# Interface changes in a minibinder against a Bacillaceae DUF3168 protein

The target was a DUF3168 domain-containing protein from Bacillaceae.

Target sequence: MNKVIEIRKAIQSAIKEAHPNVHFENAPDDAAYPYIVYNLPDSLNNGTLENFVLEVDGWDHPDNGDSTALEMMMDTVDKAMNRKTFVIAPDLFFTIYRDSRETITEKDKRLKHRRYTYQARTYGE

Starting binder sequence: DINDMATYYSYQFFKLYKQLKKAIKEGESIEYMEELLTEMKTIVEEFEKSYNENKGKLEDPEVTKAVLNILKSILKKAQKRVDKLKQ

In silico complex, binder last:
């Protein structure tokens, strides 16, 4: 069993229950808006637990430049993950806590981008 | 918040479990290992009491119970590991 792949599968499933257009690492060039891209860029194991950084990016390209739908999508995804525990094997589980919420400004003024960053605090092997 | 109990007790339990694994690796006294096991058992007992008192109010009682059972299983195996060192 690969620990990172199992964590990734559980995160994918949780986000997918909140929003259908979910991609790991990269979205296709023609991905339908709004969509989510998530990434697990880093981890640190201190012997008590392994803490994974989880980045969840929401993207929307509204014709009227209104980010309200994007904000609602990010909140729905956050409620599905923040302070939740996921048991993914008989001896492996993790909890997710939000560290930050960011608005990232893009050169295209109608391209809306939000980044929520989480800890996935993982116990077991 | 009662919905954090699995996280709260898991952190305390695994902190002790890290210390126990180190104690076994470094050949520390059996008495010290038993002290750590007793503290781990206390955490599991407190977790179970909290679960039983609050399960009707938990957002996800099935997941919380699953974590409790994982900790019980690890504790049981850790106790057996230390018991073998006494022989």
């Amino acid at each position: 069993m690969n620990k990172v792949i199992e964590i990734r599968k559980a995160i994918q499933s949780a986000i997918k229950e909140a929003h259908p257009n979910v991609h790991f690492e990269n979205a296709p060039d023609d991905a339908a808006y709004p969509y989510i891209v998530y990434n697990l860029p880093d981890s640190l194991n201190n012997g008590t637990l392994e803490n994974f950084v989880l980045e969840v990016d929401g993207w929307d390209h509204p014709d009227n430049g209104d980010s309200t739908a994007l904000e609602m999508m990010m909140d729905t995804v956050d409620k599905a993950m923040n302070r939740k525990t996921f048991v993914i094997a008989p001896d492996l589980f993790f909890t997710i806590y939000r560290d930050s919420r960011e608005t990232i400004t893009e050169k295209d003024k109608r391209l809306k981008h939000r980044r929520y960053t989480y800890q996935a605090r993982t116990y077991g092997e | 918040d009662i919905n954090d109990m699995a996280t709260y007790y898991s952190y305390q339990f695994f902190k002790l479990y890290k210390q126990l694994k180190k104690a076994i690796k470094e050949g520390e006294s059996i008495e010290y290992m038993e002290e750590l096991l007793t503290e781990m058992k206390t955490i599991v007992e407190e977790f179970e009491k909290s679960y039983n008192e609050n399960k009707g109010k938990l957002e996800d009682p099935e997941v919380t119970k699953a974590v409790l059972n994982i900790l019980k299983s690890i504790l049981k195996k850790a106790q057996k590991r230390v018991d073998k060192l006494k022989q």

All structures and outcomes were computed predictions, and none was measured by experiment.

## T7D+A66E

Binder Thr7, in helix 1, hydrogen-bonded to and rested against target Tyr97, while Ala66, in helix 3, grazed target Val87. By the model, the mutant was far less likely to bind than the starting design, which remained the incumbent. The binder adopted a different pose, with Asp7 meeting target Leu49 and Tyr123, and Glu66 hydrogen-bonding to target Thr85. Either new charge could have prompted the shift.

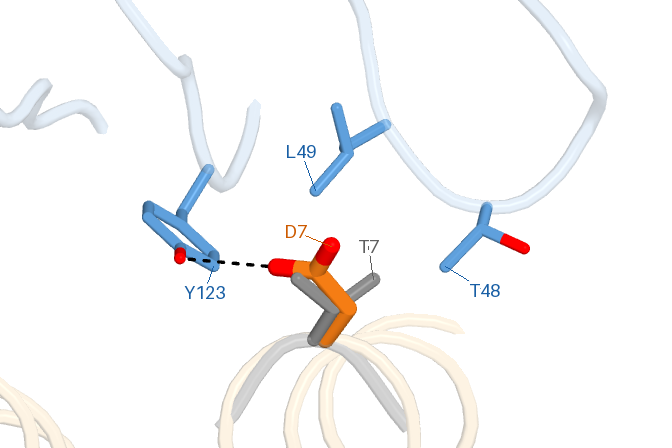
T7D near target Thr48, Leu49 and Tyr123, with the old binder laid onto the new pose (old side chain gray, new orange, target residues blue). The close-ups each come from a single predicted structure, whose polar contacts are dashed; the text follows the consensus of the predictions, so the two can differ.

## D1E+F14L

Binder Asp1, in the N-terminal loop, formed a salt bridge with target Arg83, and Phe14, in helix 1, lay against target Thr48, Phe93 and Tyr123. The model rated this mutant much less likely to bind and found no reliable pose. Since glutamate preserved the charge, the missing aromatic ring was the more plausible cause.

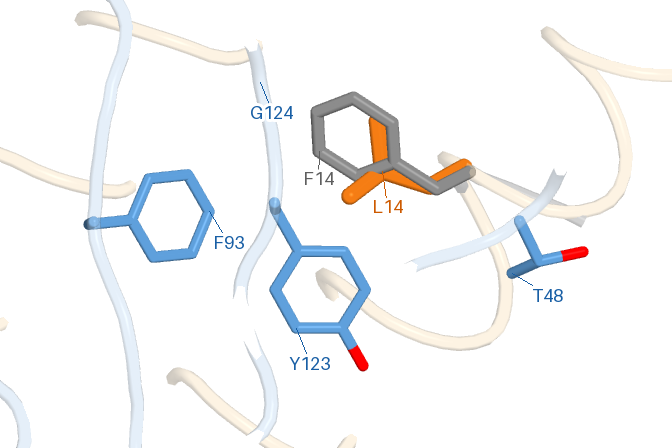
F14L, laid onto the earlier pose, near target Thr48, Phe93, Tyr123 and Gly124.

## K18L+V63M

Binder Lys18, in helix 1, hydrogen-bonded to the backbone of target Asn46 and touched Gly47; Val63, in helix 3, contacted target Thr85. Binding became far less likely, by the model. Leu18, unable to hydrogen-bond through its side chain, moved to target Thr48 and Leu49, while Met63 stayed on Thr85. Binder Thr7 switched its hydrogen bond from target Tyr97 to Thr85, and Phe14 left target Thr48, suggesting a displaced helix 1.

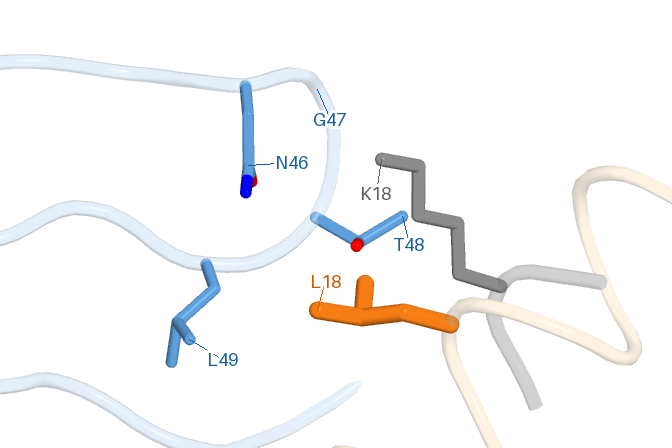
K18L beside target Asn46, Gly47, Thr48 and Leu49.

## V63T+K77R

In helix 3, binder Val63 sat against target Thr85, and Lys77 had no persistent target contact. This mutant was more likely to bind, by the model, and became the incumbent. Thr63 kept the Thr85 contact with a similarly shaped, more polar side chain, and Arg77 formed a salt bridge with target Asp91. Arginine's long reach and broad charged group offered a plausible explanation, although neither change was tested alone.

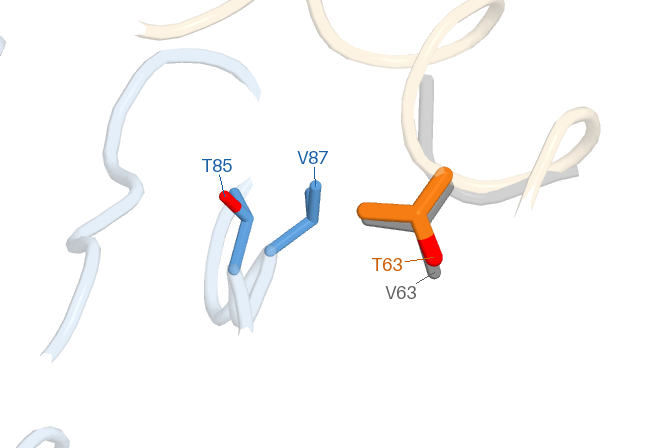
V63T beside target Thr85 and Val87.

## F14I+I70M

Binder Phe14 contacted target Thr48, Phe93, Tyr123 and Gly124 in the incumbent, and Ile70, in helix 3, touched target Pro90, Asp91 and Phe93. The model judged the mutant far less likely to bind and could not place it confidently. Both replacements were hydrophobic, so the surface around target Phe93 apparently required particular shapes as well.

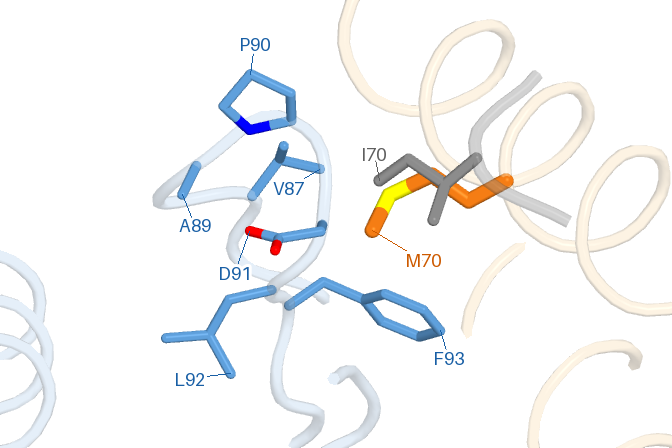
I70M near target Val87, Pro90, Asp91 and Phe93.

## D4E+L71F

Binder Asp4, in helix 1, paired with target Arg83, and Leu71, in helix 3, leaned on target Phe93. The modelled likelihood of binding hardly moved, and the incumbent stayed. Glu4 kept the salt bridge and added packing and a hydrogen bond with target Tyr97, while Phe71 still met Phe93. Both sites seemed to accept a larger residue of similar chemistry without benefit.

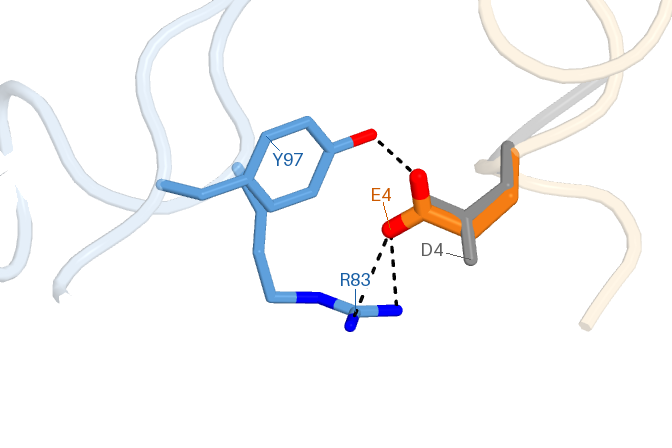
D4E beside target Arg83 and Tyr97.

## I70L+I74R

Binder Ile70 lay against target Pro90, Asp91 and Phe93, and Ile74, one turn along helix 3, only brushed Asp91. By the model, this pair was much less likely to bind. Leu70 retained all three neighbors and Arg74 gained a salt bridge with Asp91, so the contacts did not explain the loss.

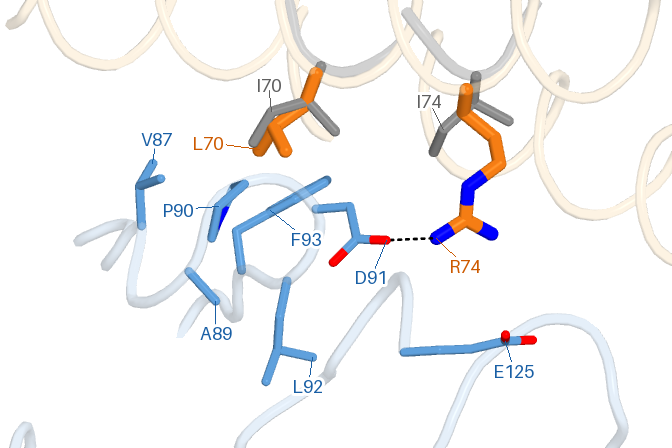
I70L+I74R near target Pro90, Asp91, Phe93 and Glu125.

## D1A+I70L

These changes replaced binder Asp1, a partner of target Arg83, and Ile70, which touched target Pro90, Asp91 and Phe93. The predicted chance of binding fell sharply. Ala1 made no lasting contact, Leu70 traded target Pro90 for Leu92, and binder Thr7 lost target Tyr97. New packing on target Tyr123 and Val87 did not compensate. The missing salt bridge, leucine's different branching or both could have been responsible.

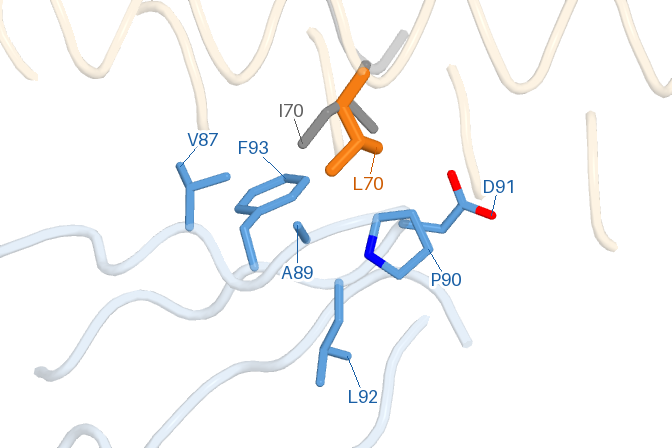
I70L near target Pro90, Asp91, Leu92 and Phe93.

## K21L+A66L

Binder Lys21, in helix 1, and Ala66 made only glancing contacts, with target Glu125 and Val87 respectively. The mutant was less likely to bind, by the model. Leu21 had no stable partner, whereas Leu66 settled against Val87. Binder Tyr11 gained target Tyr123 and Lys18 paired with Glu125, but Thr7 lost target Tyr97 and Phe14 lost target Thr48. This rearrangement of helix 1 may have cost more than the new contacts supplied.

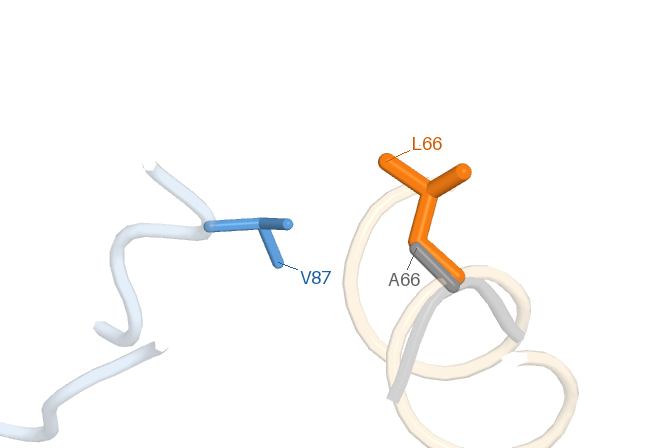
A66L beside target Val87.

## A66Q+I70V

Binder Ala66 skimmed target Val87, and Ile70 contacted target Pro90, Asp91 and Phe93. The model found the mutant about as likely to bind as the incumbent, which was retained. Gln66 reached Val87, while Val70 kept Asp91 and Phe93 but lost Pro90. Valine shares isoleucine's β-branching, which may have preserved the fit, though a gain from Gln66 could have masked a loss.

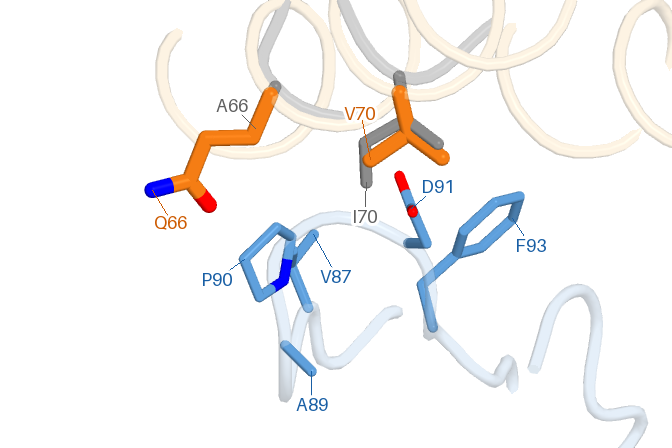
A66Q+I70V near target Val87, Pro90, Asp91 and Phe93.

## D4W+I70F

Aromatic residues replaced binder Asp4, which bridged to target Arg83, and Ile70, which rested on target Pro90, Asp91 and Phe93. Binding was far less likely for this mutant, by the model. Trp4 found no steady partner. Phe70 added target Leu92, but binder Phe14 lost target Phe93. Removing the charge pair and crowding Phe14 were both plausible costs.

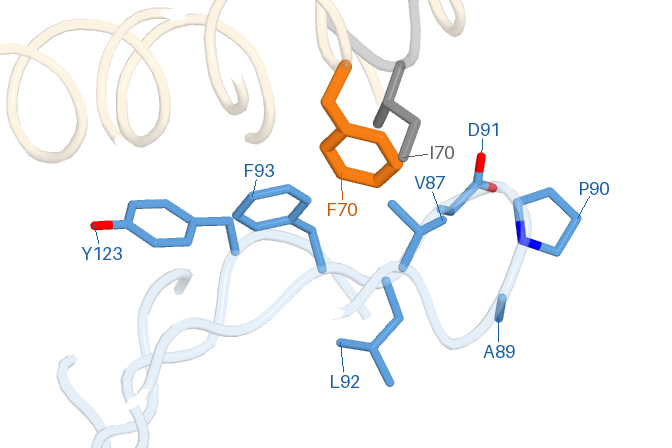
I70F near target Pro90, Asp91, Leu92, Phe93 and Tyr123.

## T7D+D60Q

Binder Thr7 hydrogen-bonded to target Thr95 and Tyr97 and lay against the latter; Asp60, in the loop before helix 3, had no consistent target contact. The model rated the mutant more likely to bind, and it became the incumbent, retaining V63T+K77R.

Asp7 formed a salt bridge with target Arg121, hydrogen-bonded to Tyr123, and nestled against Thr95 and Tyr97. Gln60 touched target Lys84 and hydrogen-bonded to the Thr85 backbone. Binder Asp4 also gained target Tyr97, and Tyr11 gained target Tyr123. The acid appeared well matched to this arginine and its hydroxyl-bearing neighbors. Its different fate in T7D+A66E suggested that Glu66 had been harmful, or that Asp7 needed the other changes now present.

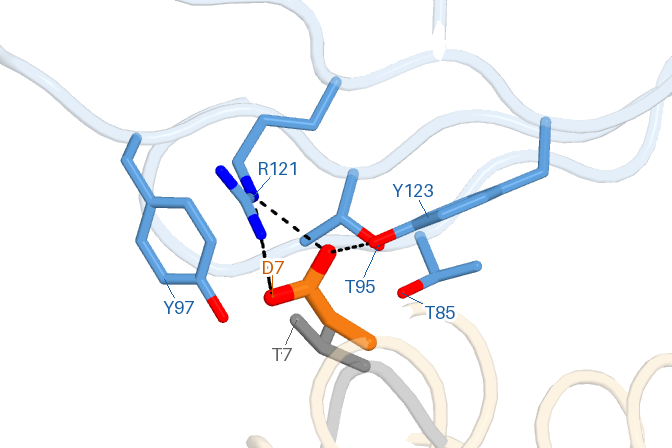
T7D among target Thr85, Thr95, Tyr97, Arg121 and Tyr123.

## Y11W+I70W

Binder Tyr11, in helix 1, contacted target Thr48, Leu49 and Tyr123, while Ile70 now touched target Pro90 and Phe93. Compared with the new incumbent, the mutant was much less likely to bind, by the model. Trp11 kept the same neighbors, and Trp70 spread to target Asp91, Tyr123 and Gly124. Binder Phe14 lost target Phe93, and the salt bridge from binder Arg77 to target Asp91 disappeared. As with Phe70, the large ring probably displaced useful contacts.

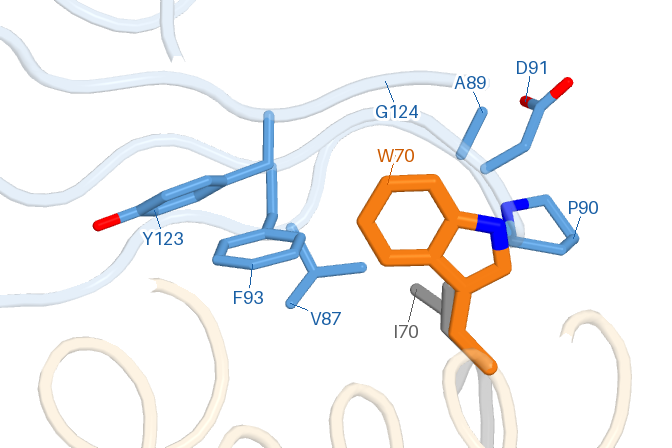
I70W near target Pro90, Asp91, Phe93, Tyr123 and Gly124.

## Y11F+K18L

Binder Tyr11 lay on target Thr48, Leu49 and Tyr123, and Lys18 held the target Asn46 backbone and touched Gly47. By the model, the changes made binding less likely. Phe11 retained only Tyr123, and Leu18 shifted to Thr48. Binder Asp4 also lost target Tyr97, and Asp7 packed less against target Arg121. Removing two polar groups may have loosened helix 1 from the target loop.

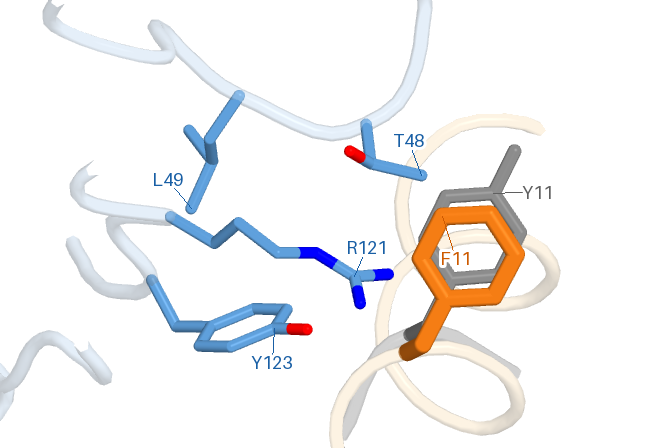
Y11F near target Thr48, Leu49, Arg121 and Tyr123.

## S10G+F14H

In helix 1, binder Ser10 touched target Phe93 and Tyr123, and Phe14 contacted both, along with Thr48 and Gly124. The predicted likelihood of binding was essentially unchanged, and the incumbent stood. Gly10 made only faint contact, while His14 kept all but Gly124. Histidine's flat ring apparently substituted for phenylalanine in a way that leucine and isoleucine had not.

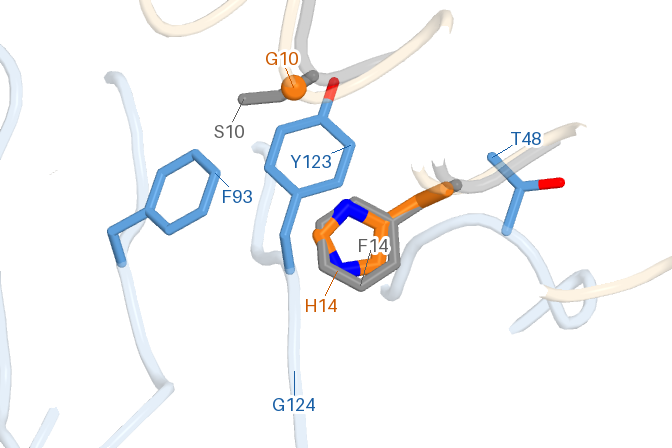
S10G+F14H near target Thr48, Phe93, Tyr123 and Gly124.

## F14K+I70L

Binder Phe14 sat among target Thr48, Phe93, Tyr123 and Gly124, and Ile70 met target Pro90 and Phe93. This mutant was far less likely to bind, by the model, and yielded no dependable pose. A flexible, charged lysine probably suited the aromatic patch poorly, but Leu70 had also appeared only in much poorer mutants.

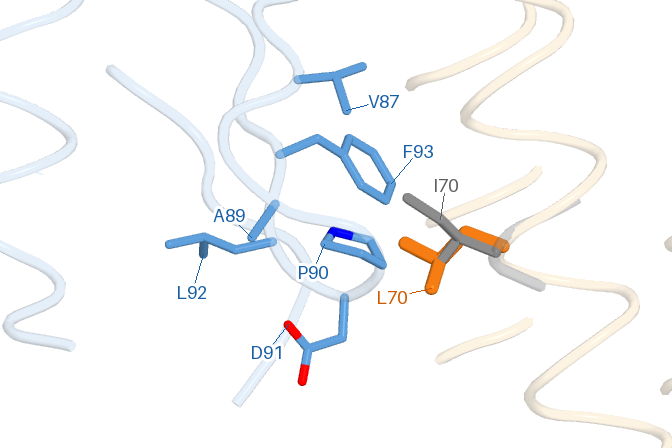
I70L near target Val87, Pro90, Asp91 and Phe93.

## Y11F+T63W

Binder Tyr11 contacted target Thr48, Leu49 and Tyr123, and Thr63 rested on target Thr85. The model made binding much less likely and gave no trustworthy arrangement of the complex. Because Y11F+K18L had suffered less and kept a pose, tryptophan's bulk against the target strand was the likelier cause.

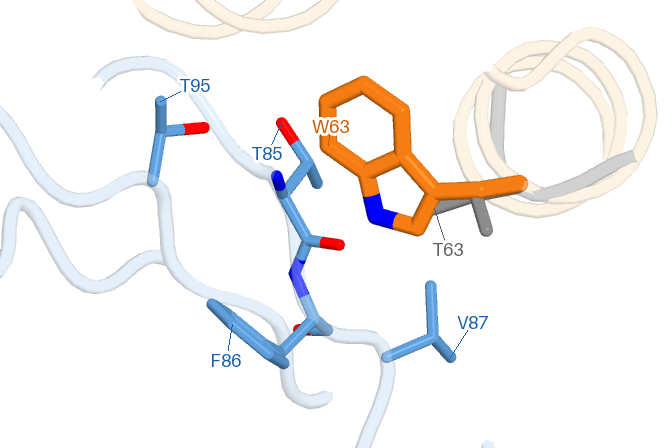
T63W, laid onto the earlier pose, near target Thr85, Phe86, Val87 and Thr95.

## The final design

The best design carried T7D+D60Q+V63T+K77R. By the model, it was far more likely to bind than the starting design, and its interface was predicted with confidence.

Final binder sequence: DINDMADYYSYQFFKLYKQLKKAIKEGESIEYMEELLTEMKTIVEEFEKSYNENKGKLEQPETTKAVLNILKSILKRAQKRVDKLKQ

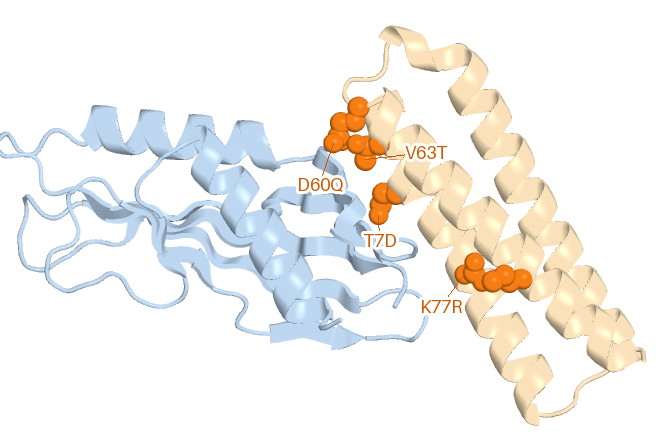
The final complex, with the target pale blue, the binder pale orange and side chains differing from the start as orange spheres.

## What the predictions favored

Every mutant carried two changes, so preferences at single positions remained inferences. The predictions favored a closely fitted core around target Phe93 and Tyr123: a flat ring at binder position 14 (phenylalanine, with histidine tolerated) and a β-branched residue at 70 (isoleucine, with valine tolerated). Binder Ser10, Val67 and Leu71 completed this patch, while Tyr11 and Lys18 engaged the target loop from Asn46 to Leu49.

Around the core, they favored complementary charges: acids at binder positions 1 and 4 for target Arg83, Asp7 for target Arg121, Glu59 for target Lys84, and Arg77 for target Asp91. Binder Gln60 and a compact Thr63 suited the target strand at Thr85.

The predictions argued against non-aromatic residues at binder position 14, against leucine, methionine or large rings at 70, and against bulk at 63. Removing the acid at 1 or 4, or replacing Tyr11 or Lys18, also accompanied poorer outcomes. Added contacts were not enough in themselves, and often came at the expense of those already holding helix 1 in place.